The surface that this binder covered on its target, a DUF892 family protein, was made of neighbouring helices and an adjoining stretch of loop. The helices presented small and nonpolar residues interspersed with acidic ones, while the loop offered a mixture of hydrophobic and charged side chains. The binder was a 90-residue minibinder that met this surface with two helices. Every structure and every effect on binding described here was computed, not measured.

Target sequence: MSNQNLTTYLKDHHAGSVAALELVDHLIETFEGKSLEQFFENLRKEIDADQRSLQELIKKVDAKESAVRKAGAWMAEKFARMKVRVSDSEKDQMGLLDALEALLIGITGKEALWSALEAASENVASLRGVDYARLQQRAREQCDLVDAKRLESAREVFKTERT

Starting binder sequence: SNEDEIARLDNQILRVLALIIKTWWAYRGTVAKIVKSVAKQAEEQGMSPEEARARENELIAEAEGIYGPIIAALMEQARELKAEYAARKQ

Predicted starting complex, target first:
Amino acid sequence: MSNQNLTTYLKDHHAGSVAALELVDHLIETFEGKSLEQFFENLRKEIDADQRSLQELIKKVDAKESAVRKAGAWMAEKFARMKVRVSDSEKDQMGLLDALEALLIGITGKEALWSALEAASENVASLRGVDYARLQQRAREQCDLVDAKRLESAREVFKTERT
Amino acid sequence: SNEDEIARLDNQILRVLALIIKTWWAYRGTVAKIVKSVAKQAEEQGMSPEEARARENELIAEAEGIYGPIIAALMEQARELKAEYAARKQ
Repeated sequence: MSNQNLTTYLKDHHAGSVAALELVDHLIETFEGKSLEQFFENLRKEIDADQRSLQELIKKVDAKESAVRKAGAWMAEKFARMKVRVSDSEKDQMGLLDALEALLIGITGKEALWSALEAASENVASLRGVDYARLQQRAREQCDLVDAKRLESAREVFKTERT
Repeated sequence: SNEDEIARLDNQILRVLALIIKTWWAYRGTVAKIVKSVAKQAEEQGMSPEEARARENELIAEAEGIYGPIIAALMEQARELKAEYAARKQ
């Protein structure tokens, strides 16, 4: 029972990281040949490394690895096929700002993940042997980089064009 | 023009993917609040661990019923937009 809660917690965070990598992959394509491409390529590498660390923990906690590799499918299966459509305005240019905010939220959640696992490792042997302090620092560094770009985007997208 | 439409689709894809992430984390935040609320209720009302877990599961299932359809619809919208985007880039 306690292992089932921990397994679900880890897999939920893994699903979030899959969504984050999908978003970053599209951002890399969006900014191909532009200065932000390098930023998102570097960020992708860091998020991917942290996802691998999480996958190793999931293997230690849960022998059933199929759920890790199918995080996107797990997310879809969990929430059933309802035909509900949500539309945003096509006229705004909020895509980059929205994306950077979503990444910031996800990376903040990743920092919270590592701190929770560090605390749990006092009583859960399968969580030991991981440098959670380093992982937390990595998440904070990623947050700082993303937040700086988010503020730059906000300054640009909310400019008044009426003159 | 085709270039203008590609740019429009690109912006829409970013917004939908961002909403999937934001909605997923809103769901996670709701679950965390449920766990905290039930733990407080159990302490105040003397609920057994089994009663508290059952109440927790009931409330989490309700949250899944709210957030699940939204995420599924956004995932389908992203798939459709990416297909259109790819077709125009050819």

In the starting model, the binder's first helix laid Leu14, Leu17 and Ile21 against a nonpolar patch that included the target's Leu23, Leu27 and Ala102. Its Arg15, Lys22 and Arg28 formed salt bridges, and the second helix ran along the target's loop. Each step mutated the running best, initially this starting design, and was compared with it.

The first step combined p.Trp25Tyr with p.Ala73Gly, and predicted affinity increased. On the first helix, the tryptophan had lain against the target's His13, Ile105, Gly106 and Gly109. The tyrosine kept Ile105 and Gly106 and exchanged the others for Gly16. Glycines expose flat backbone on which a ring can rest, and the smaller ring may have fitted better. On the second helix, position 73 gave up its contact with the target's Arg85. Neither mutation could be credited alone, and both were carried forward.

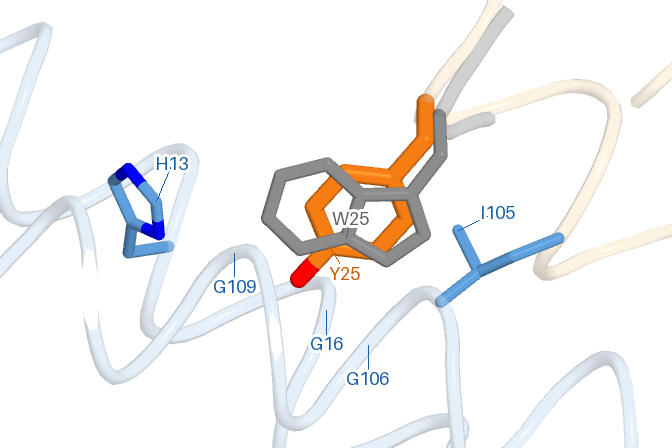
The p.Trp25Tyr site with the target's His13, Gly16, Ile105 and Gly106, showing the old side chain in gray, the new one in orange and target residues in blue. Dashes in these pictures mark polar contacts in a single prediction; some don't hold up in repeat predictions, and the text doesn't count them.

With p.Lys22Pro and p.Glu76Ala, the design underperformed in silico and was set aside. The binder's Lys22 had formed a salt bridge with the target's Glu101 while lying across Ala102 and Ile105. Proline only grazed the latter two, and it can also distort a helix because it lacks a backbone amide hydrogen. Position 76 had no lasting contact before or after, making the lysine's replacement the likelier cause.

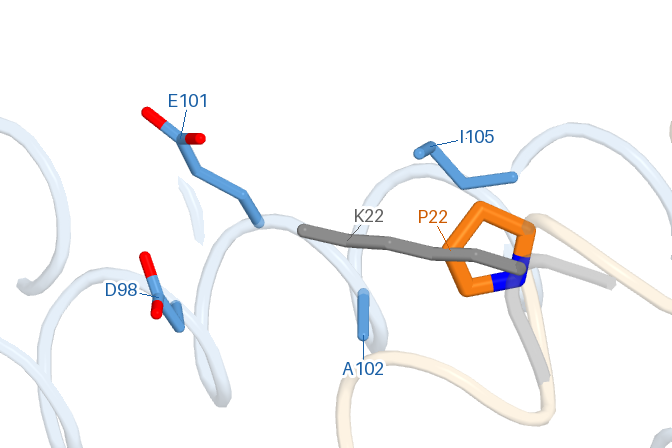
The p.Lys22Pro site beside the target's Glu101, Ala102 and Ile105.

Predicted affinity decreased sharply when the same positions received p.Lys22Gly and p.Glu76Arg, so neither was kept. Glycine, which tends to loosen helices, retained none of the lysine's contacts. The new Arg76 hydrogen-bonded to the backbone of the target's Val84, but any benefit was apparently outweighed.

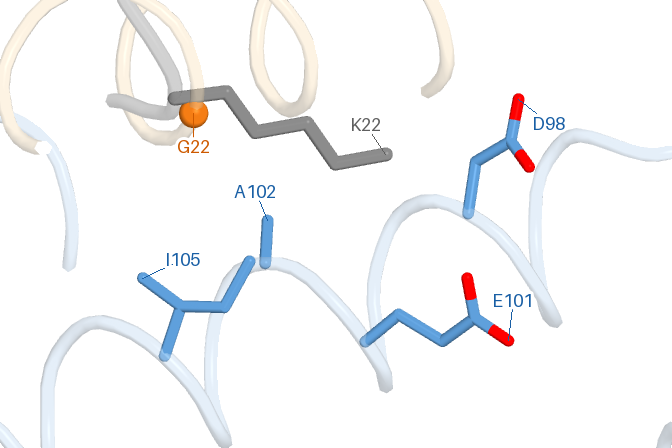
The p.Lys22Gly mutation with the target's Asp98, Glu101, Ala102 and Ile105.

Next came p.Ala32Asp and p.Glu64Gln, which together outperformed the running best in silico and were adopted. Position 32 made no regular contact in either form. On the second helix, Gln64 settled against the target's Phe79, whereas the glutamate had lacked a steady partner in the running best. A neutral amide may be easier than a charged carboxylate to place beside an aromatic ring, although an indirect contribution from the binder's Asp32 remained possible.

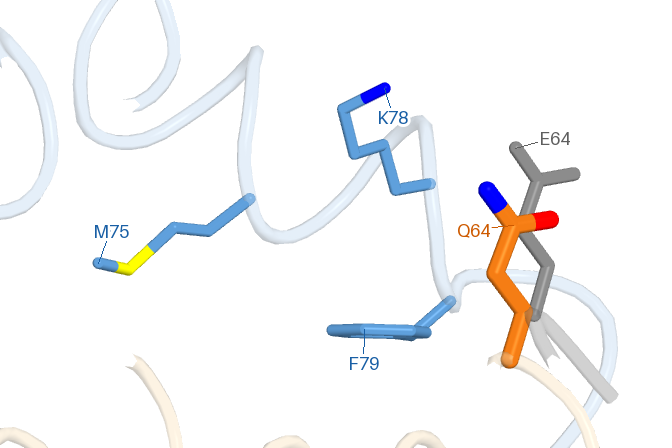
The p.Glu64Gln site near the target's Met75, Lys78 and Phe79.

The pair p.Gly68Asp and p.Gly73Ser left predicted affinity essentially unchanged, and the running best stood. Position 68 lost a faint contact with the target's Phe79. The binder's Gly73 had shared a backbone hydrogen bond with the target's Val84, while serine bonded to the backbones of both Met82 and Val84. Elsewhere, the binder's Glu80 lost its salt bridge to the target's Arg85. These changes may have cancelled out or simply mattered little.

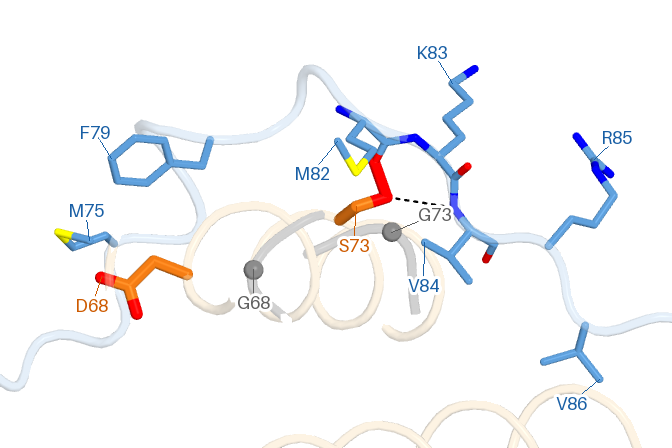
The p.Gly73Ser and p.Gly68Asp sites along the target's Phe79, Met82 and Val84.

Introducing p.Arg28Tyr and p.Tyr85Leu decreased predicted affinity, and both were dropped. Tyrosine at position 28 still touched the target's Tyr9 and Asp12 and added a hydrogen bond to His13, but it could not replace arginine's salt bridge to Asp12. Near the binder's C terminus, Tyr85 had rested on the target's His26 and Glu29, whereas leucine scarcely reached His26. Either the lost charge or the lost ring could have been responsible.

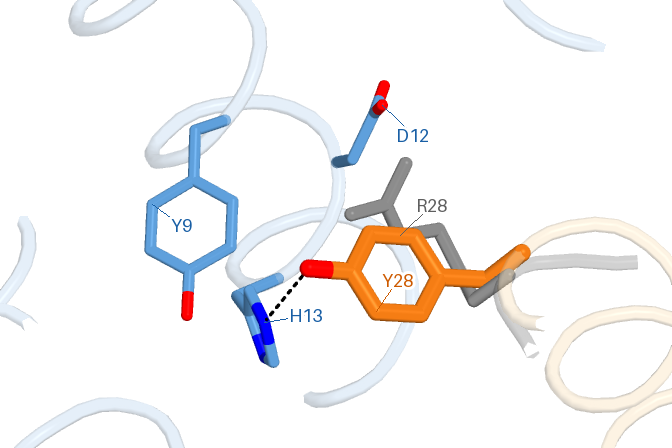
The p.Arg28Tyr mutation beside the target's Tyr9, Asp12 and His13.

A variant carrying p.Glu76Leu and p.Gln77Met underperformed in silico and was discarded. In the running best, the binder's Glu76 now paired with the target's Lys83, and its Gln77 hydrogen-bonded to the backbone of the target's Val86. Leucine found no stable partner, while methionine lay along the loop without that bond. The binder's Glu80 also lost its salt bridge. Nonpolar contact seemed a poor exchange for these polar interactions.

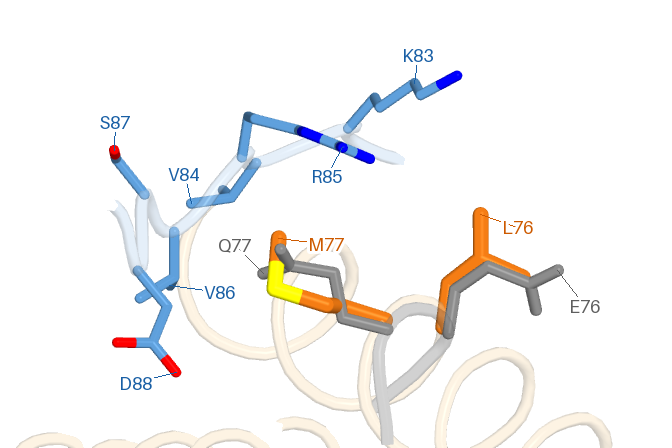
The p.Gln77Met and p.Glu76Leu sites with the target's Lys83, Val84, Arg85 and Val86.

The step with p.Lys22Asn and p.Trp24Asn brought a large decrease in predicted affinity and was not retained. The short, neutral Asn22 lost the salt bridge to the target's Glu101. The binder's Trp24 had covered the target's Asp12, Ala15 and Met75 and hydrogen-bonded to the Asp12 backbone, none of which asparagine preserved. The nearby binder residue Arg28 lost its salt bridge too, suggesting that the disruption spread along the helix.

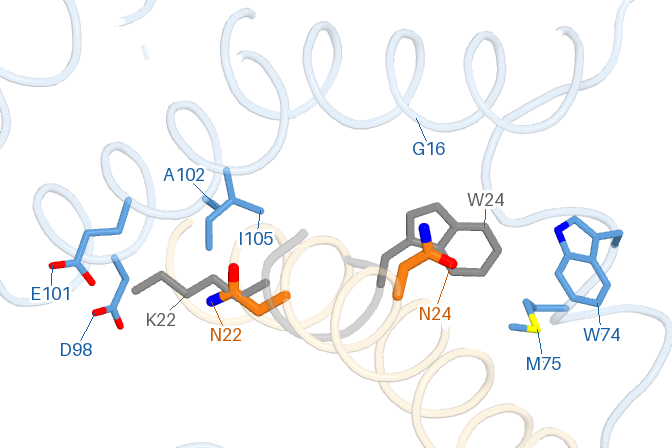
The p.Trp24Asn and p.Lys22Asn sites with the target's Met75, Glu101, Ala102 and Ile105.

After p.Tyr27Glu and p.Glu80Asp, predicted affinity decreased, leaving the running best in place. The binder's Tyr27 had only brushed the target's Asp12, and glutamate made no lasting contact, perhaps because like charges repel. Aspartate at position 80, one methylene shorter than glutamate, no longer bridged to the target's Arg85. The two effects could not be separated.

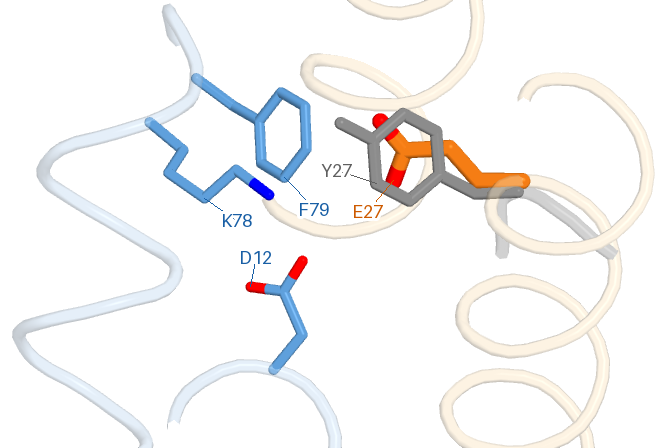
The p.Tyr27Glu site near the target's Asp12, Lys78 and Phe79.

Combining p.Leu17Phe with the reversion p.Tyr25Trp gave a design that underperformed markedly in silico and went no further. Phenylalanine touched the target's Glu22 and Leu23, just as leucine had, and tryptophan traded the target's Gly16 for His13. Such modest contact changes did not explain so large a drop. Crowding by two bulkier side chains was one possibility, consistent with the earlier gain when tyrosine came in.

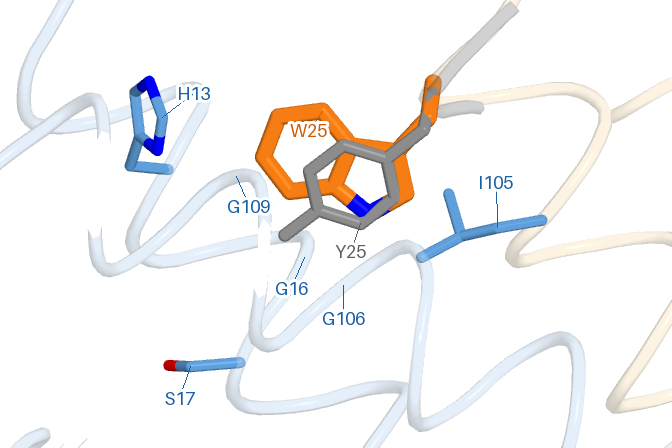
The p.Tyr25Trp mutation among the target's His13, Gly16, Ile105 and Gly106.

Predicted affinity also decreased with p.Trp24Val and p.Gly73Glu, which were left behind. Valine only skimmed the target's Asp12 and Gly16, offering neither the breadth of the indole ring nor its hydrogen bond donor. Glu73 lost the backbone bond that glycine had made with the target's Val84. Both smaller replacements for the binder's Trp24 had now accompanied losses, suggesting that the ring mattered, though neither was tested alone.

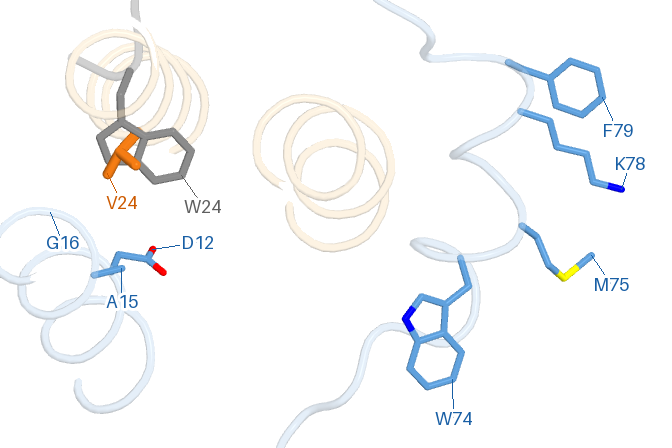
The p.Trp24Val site with the target's Asp12, Ala15, Gly16 and Met75.

The design with p.Arg15Lys and p.Glu80Lys roughly matched the running best in silico and did not replace it. The binder's Arg15 had bridged to the target's Asp92 and Asp98, while lysine kept only Asp92. Reversing the charge at position 80 removed the salt bridge to the target's Arg85. That bridge therefore looked dispensable, which shifted suspicion for the earlier loss with p.Glu80Asp toward its companion, p.Tyr27Glu.

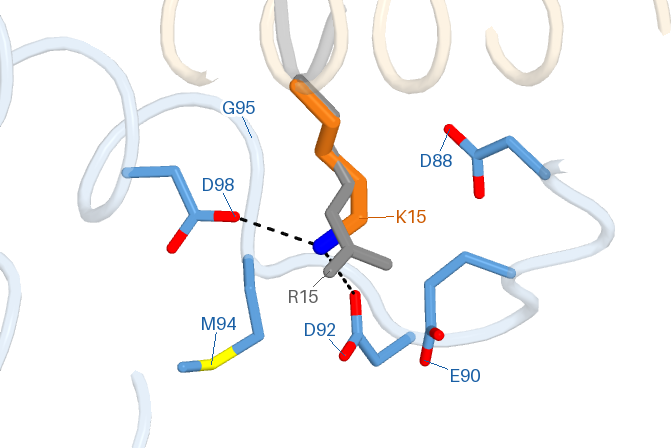
The p.Arg15Lys mutation beside the target's Asp92, Met94 and Asp98.

With p.Arg8Tyr and p.Arg53Gln, predicted affinity increased, and both joined the running best. Early in the first helix, Tyr8 leaned on the target's Glu90, where arginine had made no steady contact. On the second helix, Gln53 gave up arginine's hydrogen bond to the target's Asn5, which bonded to the binder's Glu56 instead. The binder's Asn11 and Trp24 also gained contacts with the target's Gln93 and Gly72, respectively. The benefit may have come from the new ring, these wider adjustments or both.

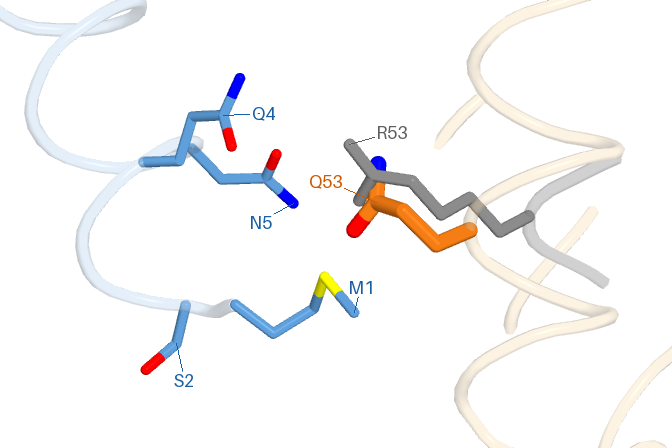
The p.Arg53Gln site near the target's Ser2, Gln4 and Asn5.

The mutations p.Asn11Gly and p.Leu19Val decreased predicted affinity steeply and were not adopted. The binder's Asn11 had hydrogen-bonded to the backbones of the target's Asp92 and Gly95 and to the Asp92 side chain. An amide suits such a site because it both donates and accepts hydrogen bonds. Glycine lost them all, and the neighbouring binder residues Tyr8 and Arg15 lost contacts too. Since Leu19 had hardly met the target's Val84, position 11 was the more plausible cause.

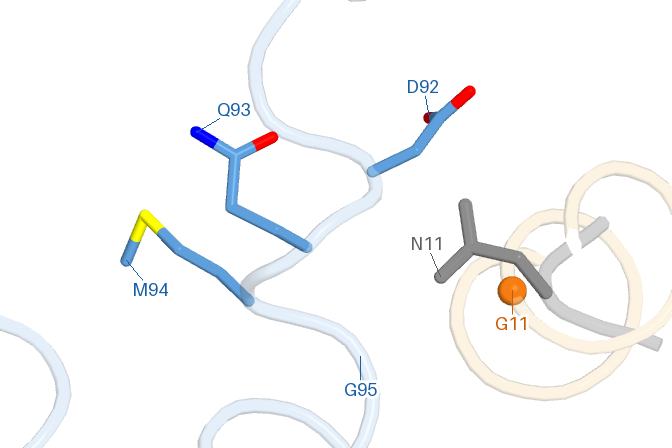
The p.Asn11Gly site with the target's Asp92, Gln93, Met94 and Gly95.

A step pairing p.Arg28Ile with p.Leu74Tyr underperformed in silico, so the running best was kept. Isoleucine touched the target's Asp12 and His13 but, like tyrosine before it, could form no salt bridge. At position 74, contact moved from the target's Val84 to Val86. The repeated loss with a neutral residue at position 28 suggested that charge mattered there, although each case included another mutation.

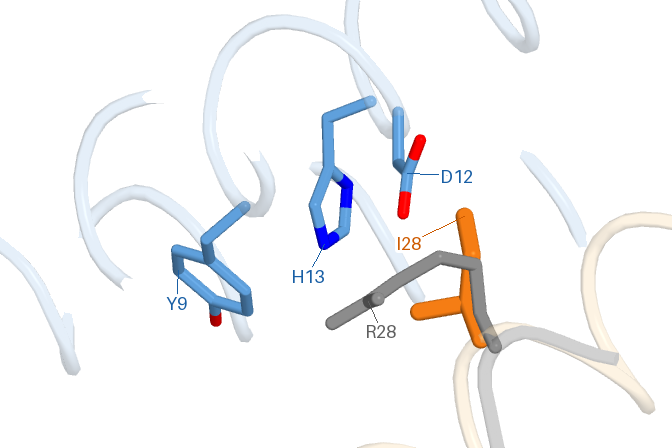
The p.Arg28Ile mutation beside the target's Tyr9, Asp12 and His13.

The overall best design carried p.Arg8Tyr, p.Trp25Tyr, p.Ala32Asp, p.Arg53Gln, p.Glu64Gln and p.Ala73Gly. It far outperformed the starting design in silico, and its interface was predicted with confidence.

Final binder sequence: SNEDEIAYLDNQILRVLALIIKTWYAYRGTVDKIVKSVAKQAEEQGMSPEEAQARENELIAEAQGIYGPIIAGLMEQARELKAEYAARKQ

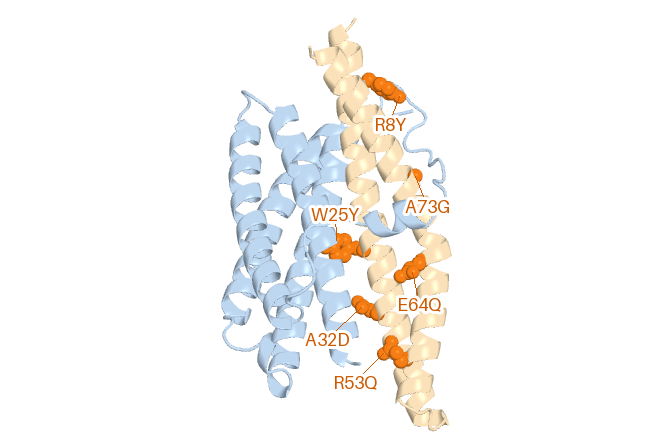
The whole final complex, with the target in pale blue, the binder in pale orange and side chains that differ from the start as orange spheres.

Taken together, the predictions favored a binder whose first helix combined a nonpolar face with well-placed polar groups. Leu14, Leu17 and Ile21 covered the target's hydrophobic patch, although of these only Leu17 was varied. Around them, the favored residues were an amide at position 11 for the target's backbone, tryptophan at 24 for broad contact and a hydrogen bond, and tyrosine at 25 against the target's glycines. Long, positive side chains at 15, 22 and 28 complemented the target's Asp92, Glu101 and Asp12, respectively, with lysine apparently acceptable at 15.

At the edges and along the second helix, the models favored designs with Tyr8 beside the target's Glu90, a neutral Gln64 beside its Phe79, a small residue at 73, and Glu76 and Gln77 facing its loop. They disfavored designs that shortened the binder's Asn11, Lys22 or Trp24, neutralized Arg28, put an acid at 27, or enlarged 17 and 25 together. Because mutations always came in pairs, each of these preferences remained an inference about predicted binding.